Interviewer: The target is a DUF4828 domain-containing protein from Pediococcus claussenii, and the binder is an antibody Fv, numbered sequentially along each chain. Every structure discussed here is a computed model, and every effect on binding is read from a computed interface score, not from an experiment.
Target: MHIISIEGVLHMVWRRISLNKLFSENRTEEAPEPVSPFFYAGTWVYQDNSTNRKHQFEIQPNYDVYLDKQLIKTQVESVTPSRLILIDNFGFKIVIRTNGRSPISIFDEANDETYAIIDSL
Starting binder, heavy and light: VH: EVQLVESGGGLVQPDGSLRLSCAVSGYSITSYVFWNWIRQAPGKGLEWVASVDYEGDADYNPSVKGRITISRDDSKNTFYLQMNSLRAEDTAVYYCARDGDGEPPGLLIVWGQGTLVTVSS VL: DIQLTQSPSSLSASVGDRVTITCRASQSISNVGVNYLNWYQQKPGKAPKLLIYAASYLQSGVPSRFSGSGSGTDFTLTISSLQPEDFATYYCQQYRRGSLTFGQGTKVEIK

Structure prediction before any mutation:
Amino acid sequence: MHIISIEGVLHMVWRRISLNKLFSENRTEEAPEPVSPFFYAGTWVYQDNSTNRKHQFEIQPNYDVYLDKQLIKTQVESVTPSRLILIDNFGFKIVIRTNGRSPISIFDEANDETYAIIDSL
Amino acid sequence: EVQLVESGGGLVQPDGSLRLSCAVSGYSITSYVFWNWIRQAPGKGLEWVASVDYEGDADYNPSVKGRITISRDDSKNTFYLQMNSLRAEDTAVYYCARDGDGEPPGLLIVWGQGTLVTVSS
Amino acid sequence: DIQLTQSPSSLSASVGDRVTITCRASQSISNVGVNYLNWYQQKPGKAPKLLIYAASYLQSGVPSRFSGSGSGTDFTLTISSLQPEDFATYYCQQYRRGSLTFGQGTKVEIK
Repeated sequence: MHIISIEGVLHMVWRRISLNKLFSENRTEEAPEPVSPFFYAGTWVYQDNSTNRKHQFEIQPNYDVYLDKQLIKTQVESVTPSRLILIDNFGFKIVIRTNGRSPISIFDEANDETYAIIDSL
Repeated sequence: EVQLVESGGGLVQPDGSLRLSCAVSGYSITSYVFWNWIRQAPGKGLEWVASVDYEGDADYNPSVKGRITISRDDSKNTFYLQMNSLRAEDTAVYYCARDGDGEPPGLLIVWGQGTLVTVSS
Repeated sequence: DIQLTQSPSSLSASVGDRVTITCRASQSISNVGVNYLNWYQQKPGKAPKLLIYAASYLQSGVPSRFSGSGSGTDFTLTISSLQPEDFATYYCQQYRRGSLTFGQGTKVEIK
């Protein structure tokens, strides 16, 4: 027997609930510097070397993302001066890295490909 | 607070050399930012001279390329402008400035006080 | 490269006057609804001080009499009621990947 349950623990985890919570200690994670909504914003051009085609990756100030003018549904996981991490509908990451001033590459986990940003519009 | 302090300016002969320093305090020069030199000739406007990123990659204004080198020494939290083959038109106040770090692109919030370079004619 | 042209190059004004300075870019500096244009104030012997970023946003600590507007290639800095401390030179500045460019400046003098 067991449970769970319901109970105290319960449930789960349910489920999933840690037990030394947390009156004192709901934590702050690392405290990144605030990132301006204009930092990642832009239309970033990359080339897929396997097809020789250029693509436009547009990032809006609200972090809506368009690939070749088509909206891609994503959720923002993390925003720092070094990278922007988005999660697509299938749970794969899209990671935009910067040089401290602007985006320089896009990693698409779903395709396991990293694309260099070669221009901005 | 973050402070940038230029030094190394002074009177120099034409075709001479001079090295300017920008000492940074209250902030690490290895952060995800760009470090810039901006100059201003007497009675004239502002002109971007050079930038160096956190990895040591440098960009230069075409007007000074080949004569001017920007560099940095992470152990001293200092970056430099080496100026060679100096000409009368290089007479200016030289400022150091920072941009990046999640702020809007190219935004120069933190400036040094400037150091005067005079190339005698 | 993108060139920035300010107008006028200088002006004389009295305390309380409304002052308007324009900045024109040789090509658009707008993208995704963001205008990559900044305004700085510089007093003699001092480093430039940021006033406005992204064309229309006030930097922290800047008085509300300063405002910016514009998009694309045409931008304006306005001082609604000039104060004694506002006599200075004003610069527009843009950034597009790979370069930083300043306008030639507009000197605002006391009449």
The first candidate carries two substitutions, heavy G102→W and light Y57→T. What do the old residues do?

Designer: Heavy G102, in the third heavy loop, makes a backbone-to-backbone hydrogen bond with the target's S36. Light Y57, by the second light loop, lies against the target's F38. The candidate is far inferior by the score, so the starting design remains the incumbent. The model finds no dependable placement for either new residue. Tryptophan brings bulk where glycine has no side chain, and threonine gives up an aromatic ring beside F38; either could be to blame, and the pair can't be separated.

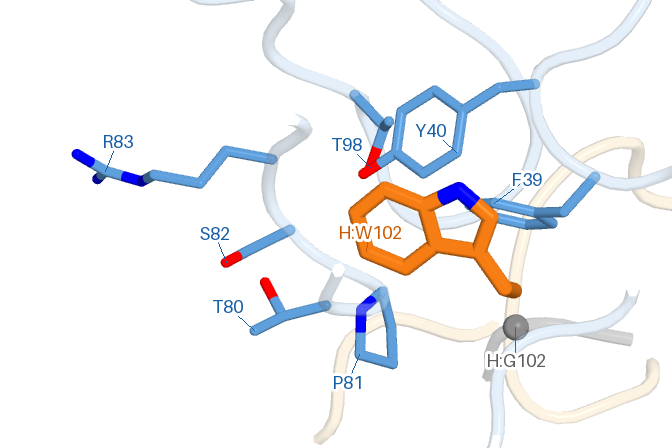
Heavy G102→W, laid onto the earlier design's pose, near target residues F39, P81, S82 and T98 (old side chain gray, new one orange, target blue). Each close-up shows one of several predicted models, with close polar atoms joined by dashes; some don't hold up in repeat predictions, and the text doesn't count them.

Interviewer: Next is a single substitution, light V32→S. Where does V32 sit?

Designer: In the first light loop, against the target's A41, G42 and E58. By the score, serine there is far inferior, and the incumbent stands. Again the predicted complex does not settle into a trustworthy arrangement. Serine is smaller and more polar than valine, so the likely loss is greasy contact surface.

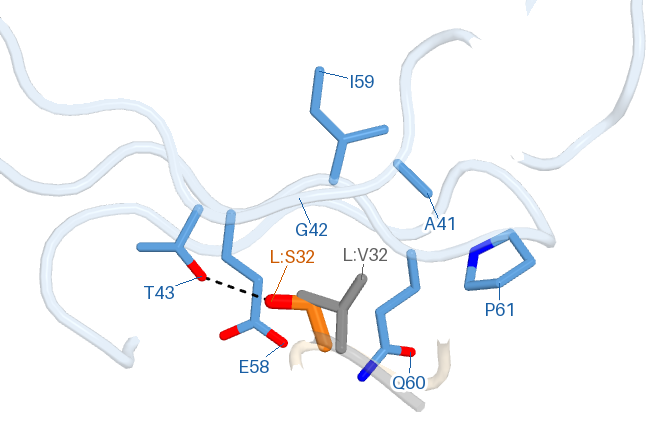
Light V32→S beside target residues A41, G42 and E58.

Interviewer: The following candidate pairs light N31→D with light R97→K. What is there beforehand?

Designer: N31, in the first light loop, hydrogen-bonds to the target's T43 and to the backbone of its L121. R97, in the third light loop, is only marginally in contact with D119 and S120. This candidate is superior by the score and becomes the incumbent, with both substitutions carried forward. D31 now bonds to both the side chain and the backbone of T43 and rests against G42, while K97 makes slight contact with S120 and L121. An acidic group may suit the polar T43 better than an amide does, but the two changes arrive together and share the credit.

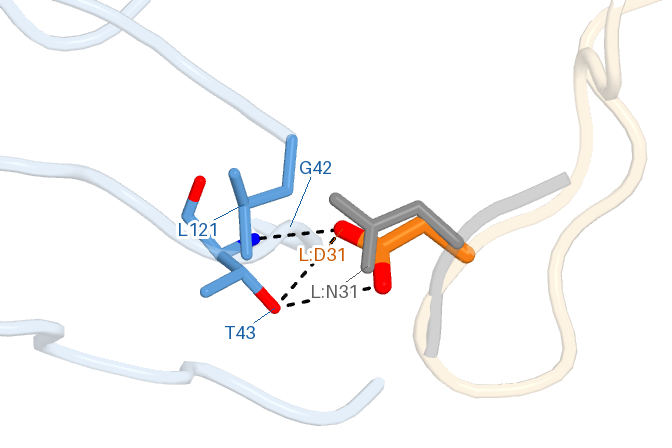
Light N31→D with target residues G42, T43 and L121.

Interviewer: Now heavy G102 is changed again, alone this time: G102→E. What is at stake?

Designer: The same backbone pairing with the target's S36. The result is far inferior by the score, and the incumbent is unchanged. No reliable pose emerges for E102. A side chain of any real size may be hard to fit where glycine has none, though glutamate also adds charge.

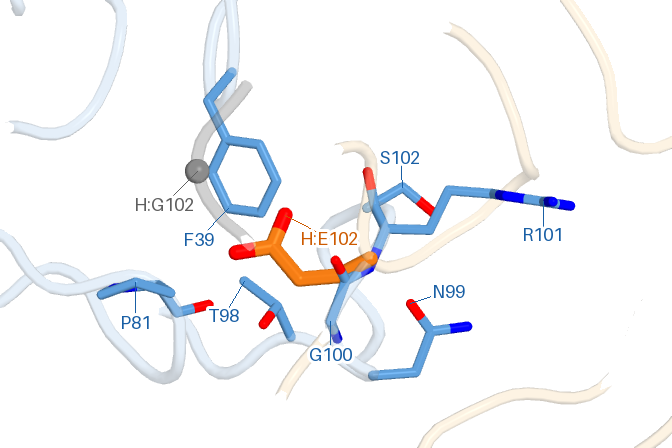
Heavy G102→E, laid onto the earlier design's pose, near target residues F39, P81, G100 and R101.

Interviewer: Another pair: heavy N36→G and light A54→S. What do those positions contribute?

Designer: Heavy N36, in the first heavy loop, hydrogen-bonds to the target's R101. Light A54, in the second light loop, sits against F38. The candidate falls far below the incumbent by the score and is not kept. Neither new residue has a dependable placement. Glycine has no side chain to reach R101, and serine puts a polar group next to an aromatic one; the test doesn't say which matters more.

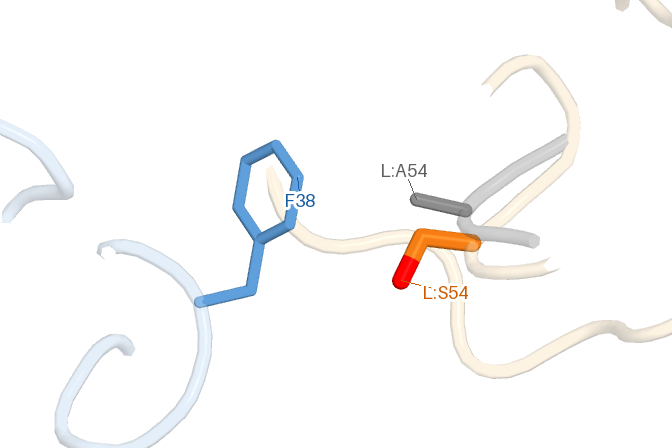
Light A54→S, laid onto the earlier design's pose, beside target residue F38.

Interviewer: Then two neighbors in the third heavy loop, D99→G and G100→A. What does each do before the change?

Designer: Heavy D99 forms a salt bridge with the target's R101. Heavy G100 has only a glancing contact with the target's own G100. By the score the pair is far inferior, and the incumbent holds. The model offers no trustworthy pose. Losing the negative charge opposite R101 is the plausible cause, although the alanine can't be cleared.

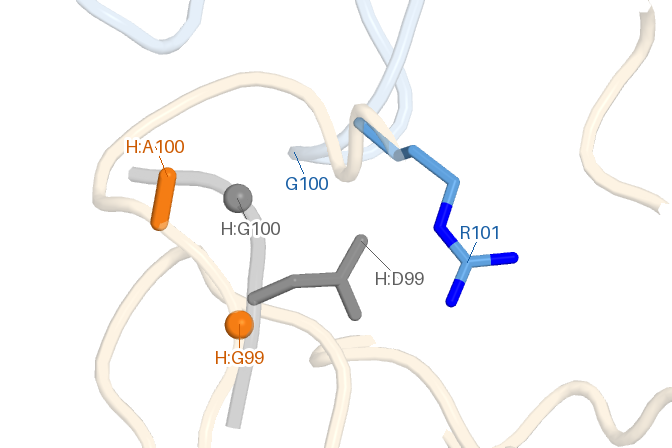
Heavy D99→G and G100→A, laid onto the earlier design's pose, near target residues G100 and R101.

Interviewer: The same position gets a different residue next: heavy D99→E. How does that fare?

Designer: The starting point is again the salt bridge between D99 and the target's R101. Glutamate is superior by the score, so E99 joins the incumbent. It keeps the salt bridge and also lies along R101. The same charge on a longer side chain probably covers more of the arginine.

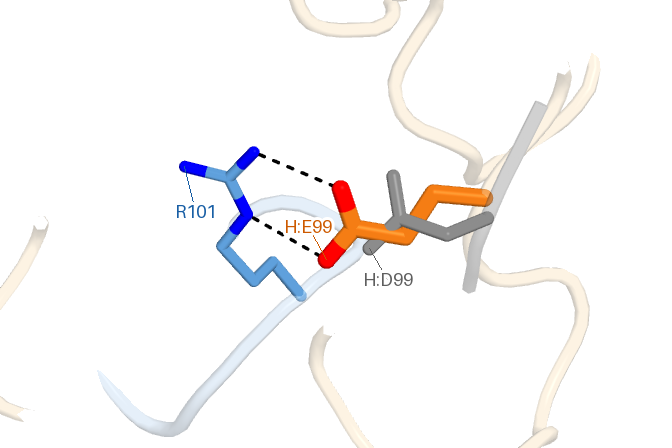
Heavy D99→E, with the old binder laid onto the new pose, facing target residue R101.

Interviewer: On to light Y36→R. What does the tyrosine hold?

Designer: Y36, in the first light loop, hydrogen-bonds to the backbone of the target's A41. The arginine version is superior by the score and becomes the incumbent. R36 makes that same bond. Elsewhere, light V34 gains contact with P61, while light R96 loses a hydrogen bond to the backbone of L121. These contacts don't clearly explain the gain.

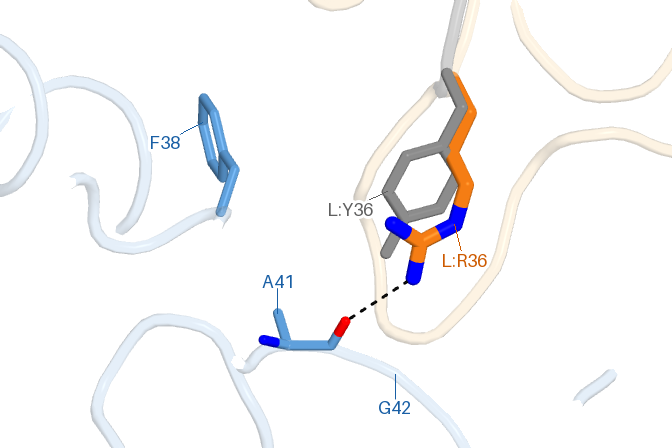
Light Y36→R near target residues F38, A41 and G42.

Interviewer: The next candidate combines heavy I109→R and light K97→G. Do both old residues touch the target?

Designer: Only one does. Heavy I109, in the third heavy loop, has no lasting contact, whereas light K97 now forms a salt bridge with the target's D119. The candidate is inferior by the score, and the incumbent remains. Neither R109 nor G97 holds on to the target, and a salt bridge from heavy D59 to R101 disappears too. Removing the positive charge opposite D119 is a likely contributor, with any effect of R109 unresolved.

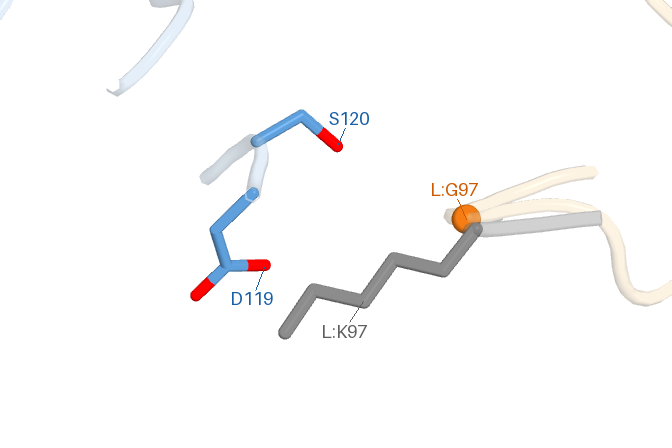
Light K97→G near target residues D119 and S120.

Interviewer: Heavy F34→Y adds one hydroxyl group. What does the phenylalanine touch?

Designer: F34, in the first heavy loop, lies against the target's N99, G100 and R101. By the score, tyrosine is level with the incumbent, which keeps its phenylalanine. Y34 preserves all three contacts and adds a hydrogen bond to N99. Heavy D101 also moves against E33, and light Y53 against W14. The aromatic ring seems to be what counts, since the extra bond brings no predicted gain.

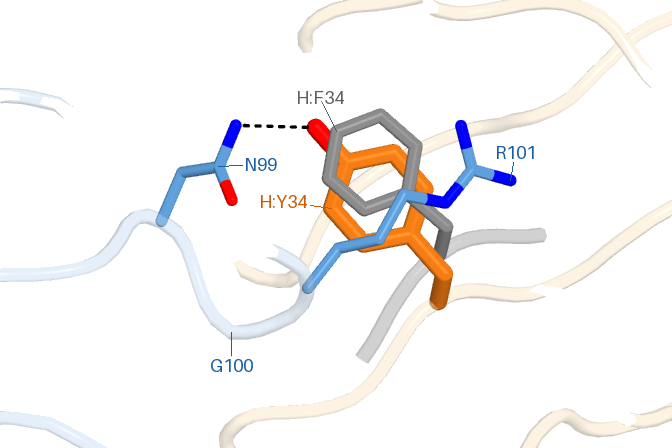
Heavy F34→Y against target residues N99, G100 and R101.

Interviewer: Light V32 returns, as V32→K, together with light L100→G. What are the contacts beforehand?

Designer: V32 still covers the target's A41, G42 and E58; L100, in the third light loop, only grazes R101. The candidate is far inferior by the score, leaving the incumbent in place. K32 does form a salt bridge with E58, and light S99 gains a hydrogen bond to R101. Yet light V34 comes away from F38 and light Y95 from R101, and G100 touches nothing steadily. Trading a greasy side chain for a charged one probably costs more than the salt bridge returns, though L100→G may add to the loss.

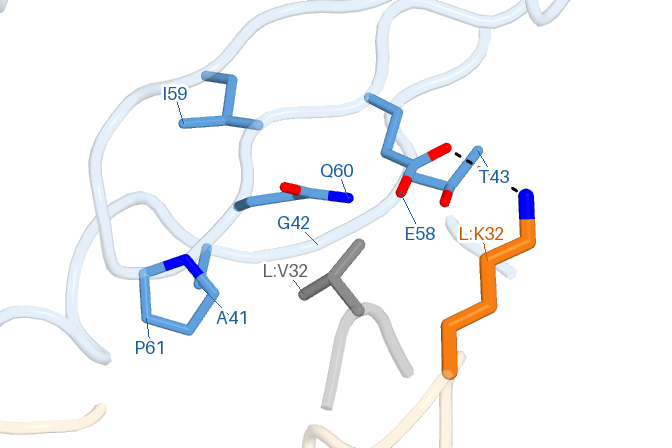
Light V32→K near target residues A41, G42, E58 and P61.

Interviewer: This one puts two starting residues back: heavy E99→D and light D31→N. What do the incumbent's residues do?

Designer: E99 holds its salt bridge with R101, while D31 touches G42 and bonds to T43's side chain and backbone. The double reversal is far inferior by the score, and the incumbent keeps both acids. D99 retains the salt bridge and N31 both bonds to T43, but contact with G42 goes, as does heavy D59's salt bridge with R101. A shorter acid and a lost charge may each weaken the fit, but the listed contacts don't account for so large a drop.

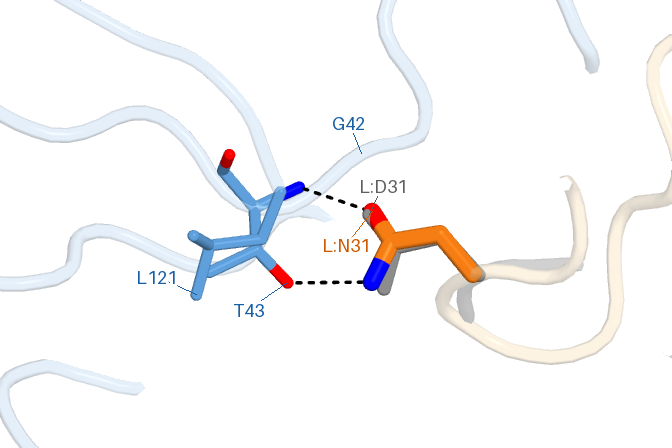
Light D31→N beside target residues G42, T43 and L121.

Interviewer: Heavy G102→E is tried once more, on the updated incumbent. Has the setting changed?

Designer: G102 still pairs backbone to backbone with S36. Once again the glutamate is far inferior by the score, and glycine stays. This time the model places E102 against P34 and near E33, which has the same charge. Heavy Y32 loses G100, and light V34 loses P61. Repulsion from E33 is a plausible part of the penalty, on top of the added bulk.

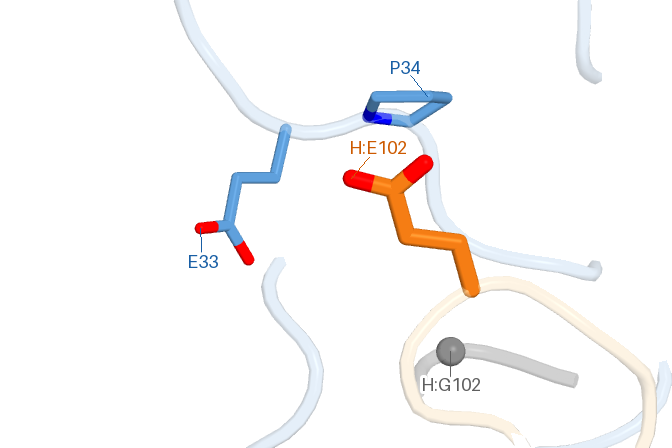
Heavy G102→E, with the old binder laid onto the new pose, near target residues E33 and P34.

Interviewer: What about heavy Y32→Q?

Designer: Y32, in the first heavy loop, rests on the target's S82 and G100. Glutamine matches the incumbent by the score, so the tyrosine stays. Q32 touches S82, N99 and G100 and hydrogen-bonds to the backbone of T98, while light Y53 gains contact with W14. A polar side chain can apparently stand in for the ring here.

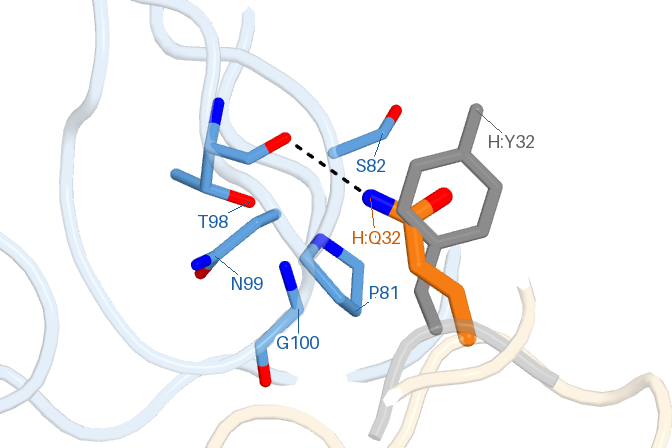
Heavy Y32→Q near target residues P81, S82, T98 and G100.

Interviewer: Then heavy D53→N, a change from acid to amide. What is D53 doing?

Designer: Very little: from the second heavy loop it just brushes the target's N99. Asparagine is superior by the score and enters the incumbent. N53 hydrogen-bonds to the backbone of N99, though light V34 gives up P61. The new bond is the likeliest source of the gain, with a neutral amide suiting this polar spot better than a charge.

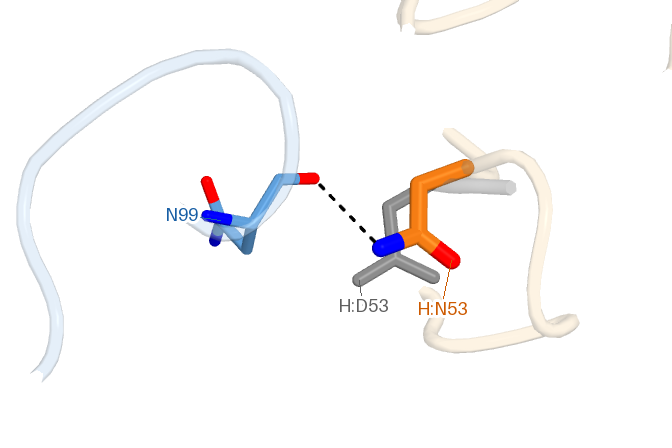
Heavy D53→N beside target residue N99.

Interviewer: And heavy D101→A?

Designer: D101, in the third heavy loop, sits close to the target's E33, another negative charge. Even so, alanine comes out equal to the incumbent by the score, and D101 is retained. A101 touches P81, and heavy N36 gains a hydrogen bond to R101. Against that, heavy E103 leaves W14 and light Y53 loses H11. Relief from the like charges may be offset by those losses.

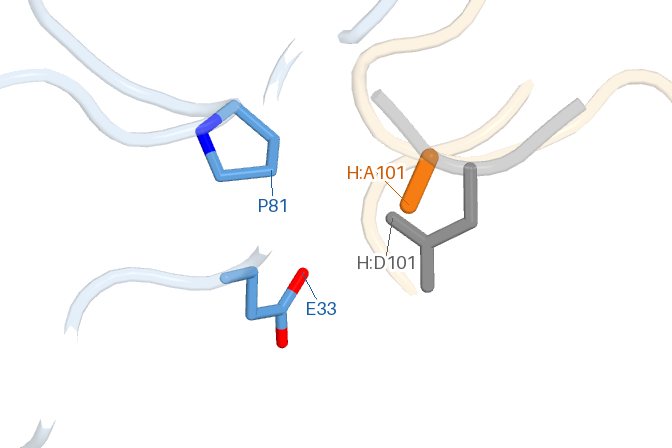
Heavy D101→A near target residues E33 and P81.

Interviewer: Which design stands at the end?

Designer: The incumbent with heavy D53→N and D99→E, and light N31→D, Y36→R and R97→K. It is far superior to the starting design by the score.
Final binder, heavy and light: VH: EVQLVESGGGLVQPDGSLRLSCAVSGYSITSYVFWNWIRQAPGKGLEWVASVNYEGDADYNPSVKGRITISRDDSKNTFYLQMNSLRAEDTAVYYCAREGDGEPPGLLIVWGQGTLVTVSS VL: DIQLTQSPSSLSASVGDRVTITCRASQSISDVGVNRLNWYQQKPGKAPKLLIYAASYLQSGVPSRFSGSGSGTDFTLTISSLQPEDFATYYCQQYRKGSLTFGQGTKVEIK

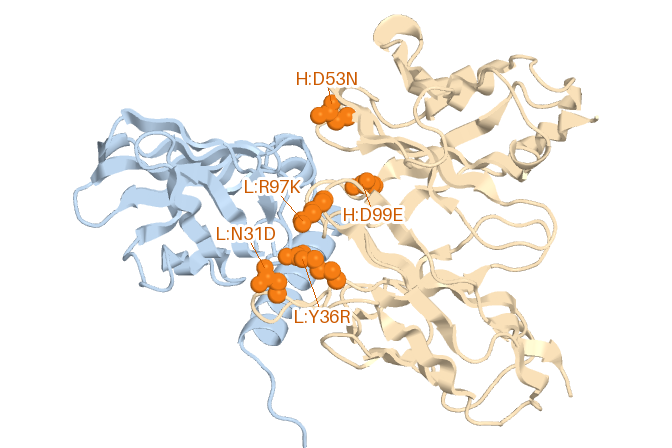
The whole final complex, with the target pale blue, the binder pale orange and the side chains that differ from the start as orange spheres.

Interviewer: So what does this target want from a binder?

Designer: The predictions favor an acid facing the target's R101. At heavy 99, glutamate beats aspartate, and the one candidate without an acid there fares badly, though it carries a second change. Light 32 calls for a greasy side chain: serine alone fails, and lysine fails in a pair despite its salt bridge with E58. Heavy 102 should stay glycine, since glutamate fails twice alone and tryptophan fails in a pair.

Heavy 53 favors asparagine, which can bond to N99's backbone. Light 36 favors arginine over tyrosine, for reasons the contacts leave open. An acid at light 31, near T43, and a lysine at light 97, facing D119, look favorable, but neither is tested alone. Around F38, light A54 and Y57 are best left as they are, again on paired evidence.

Heavy 32, 34 and 101 are more forgiving: each accepts the one replacement tried without a predicted change. What to avoid is bulk at heavy 102, polarity or charge at light 32, and giving up the charges that face R101 and D119.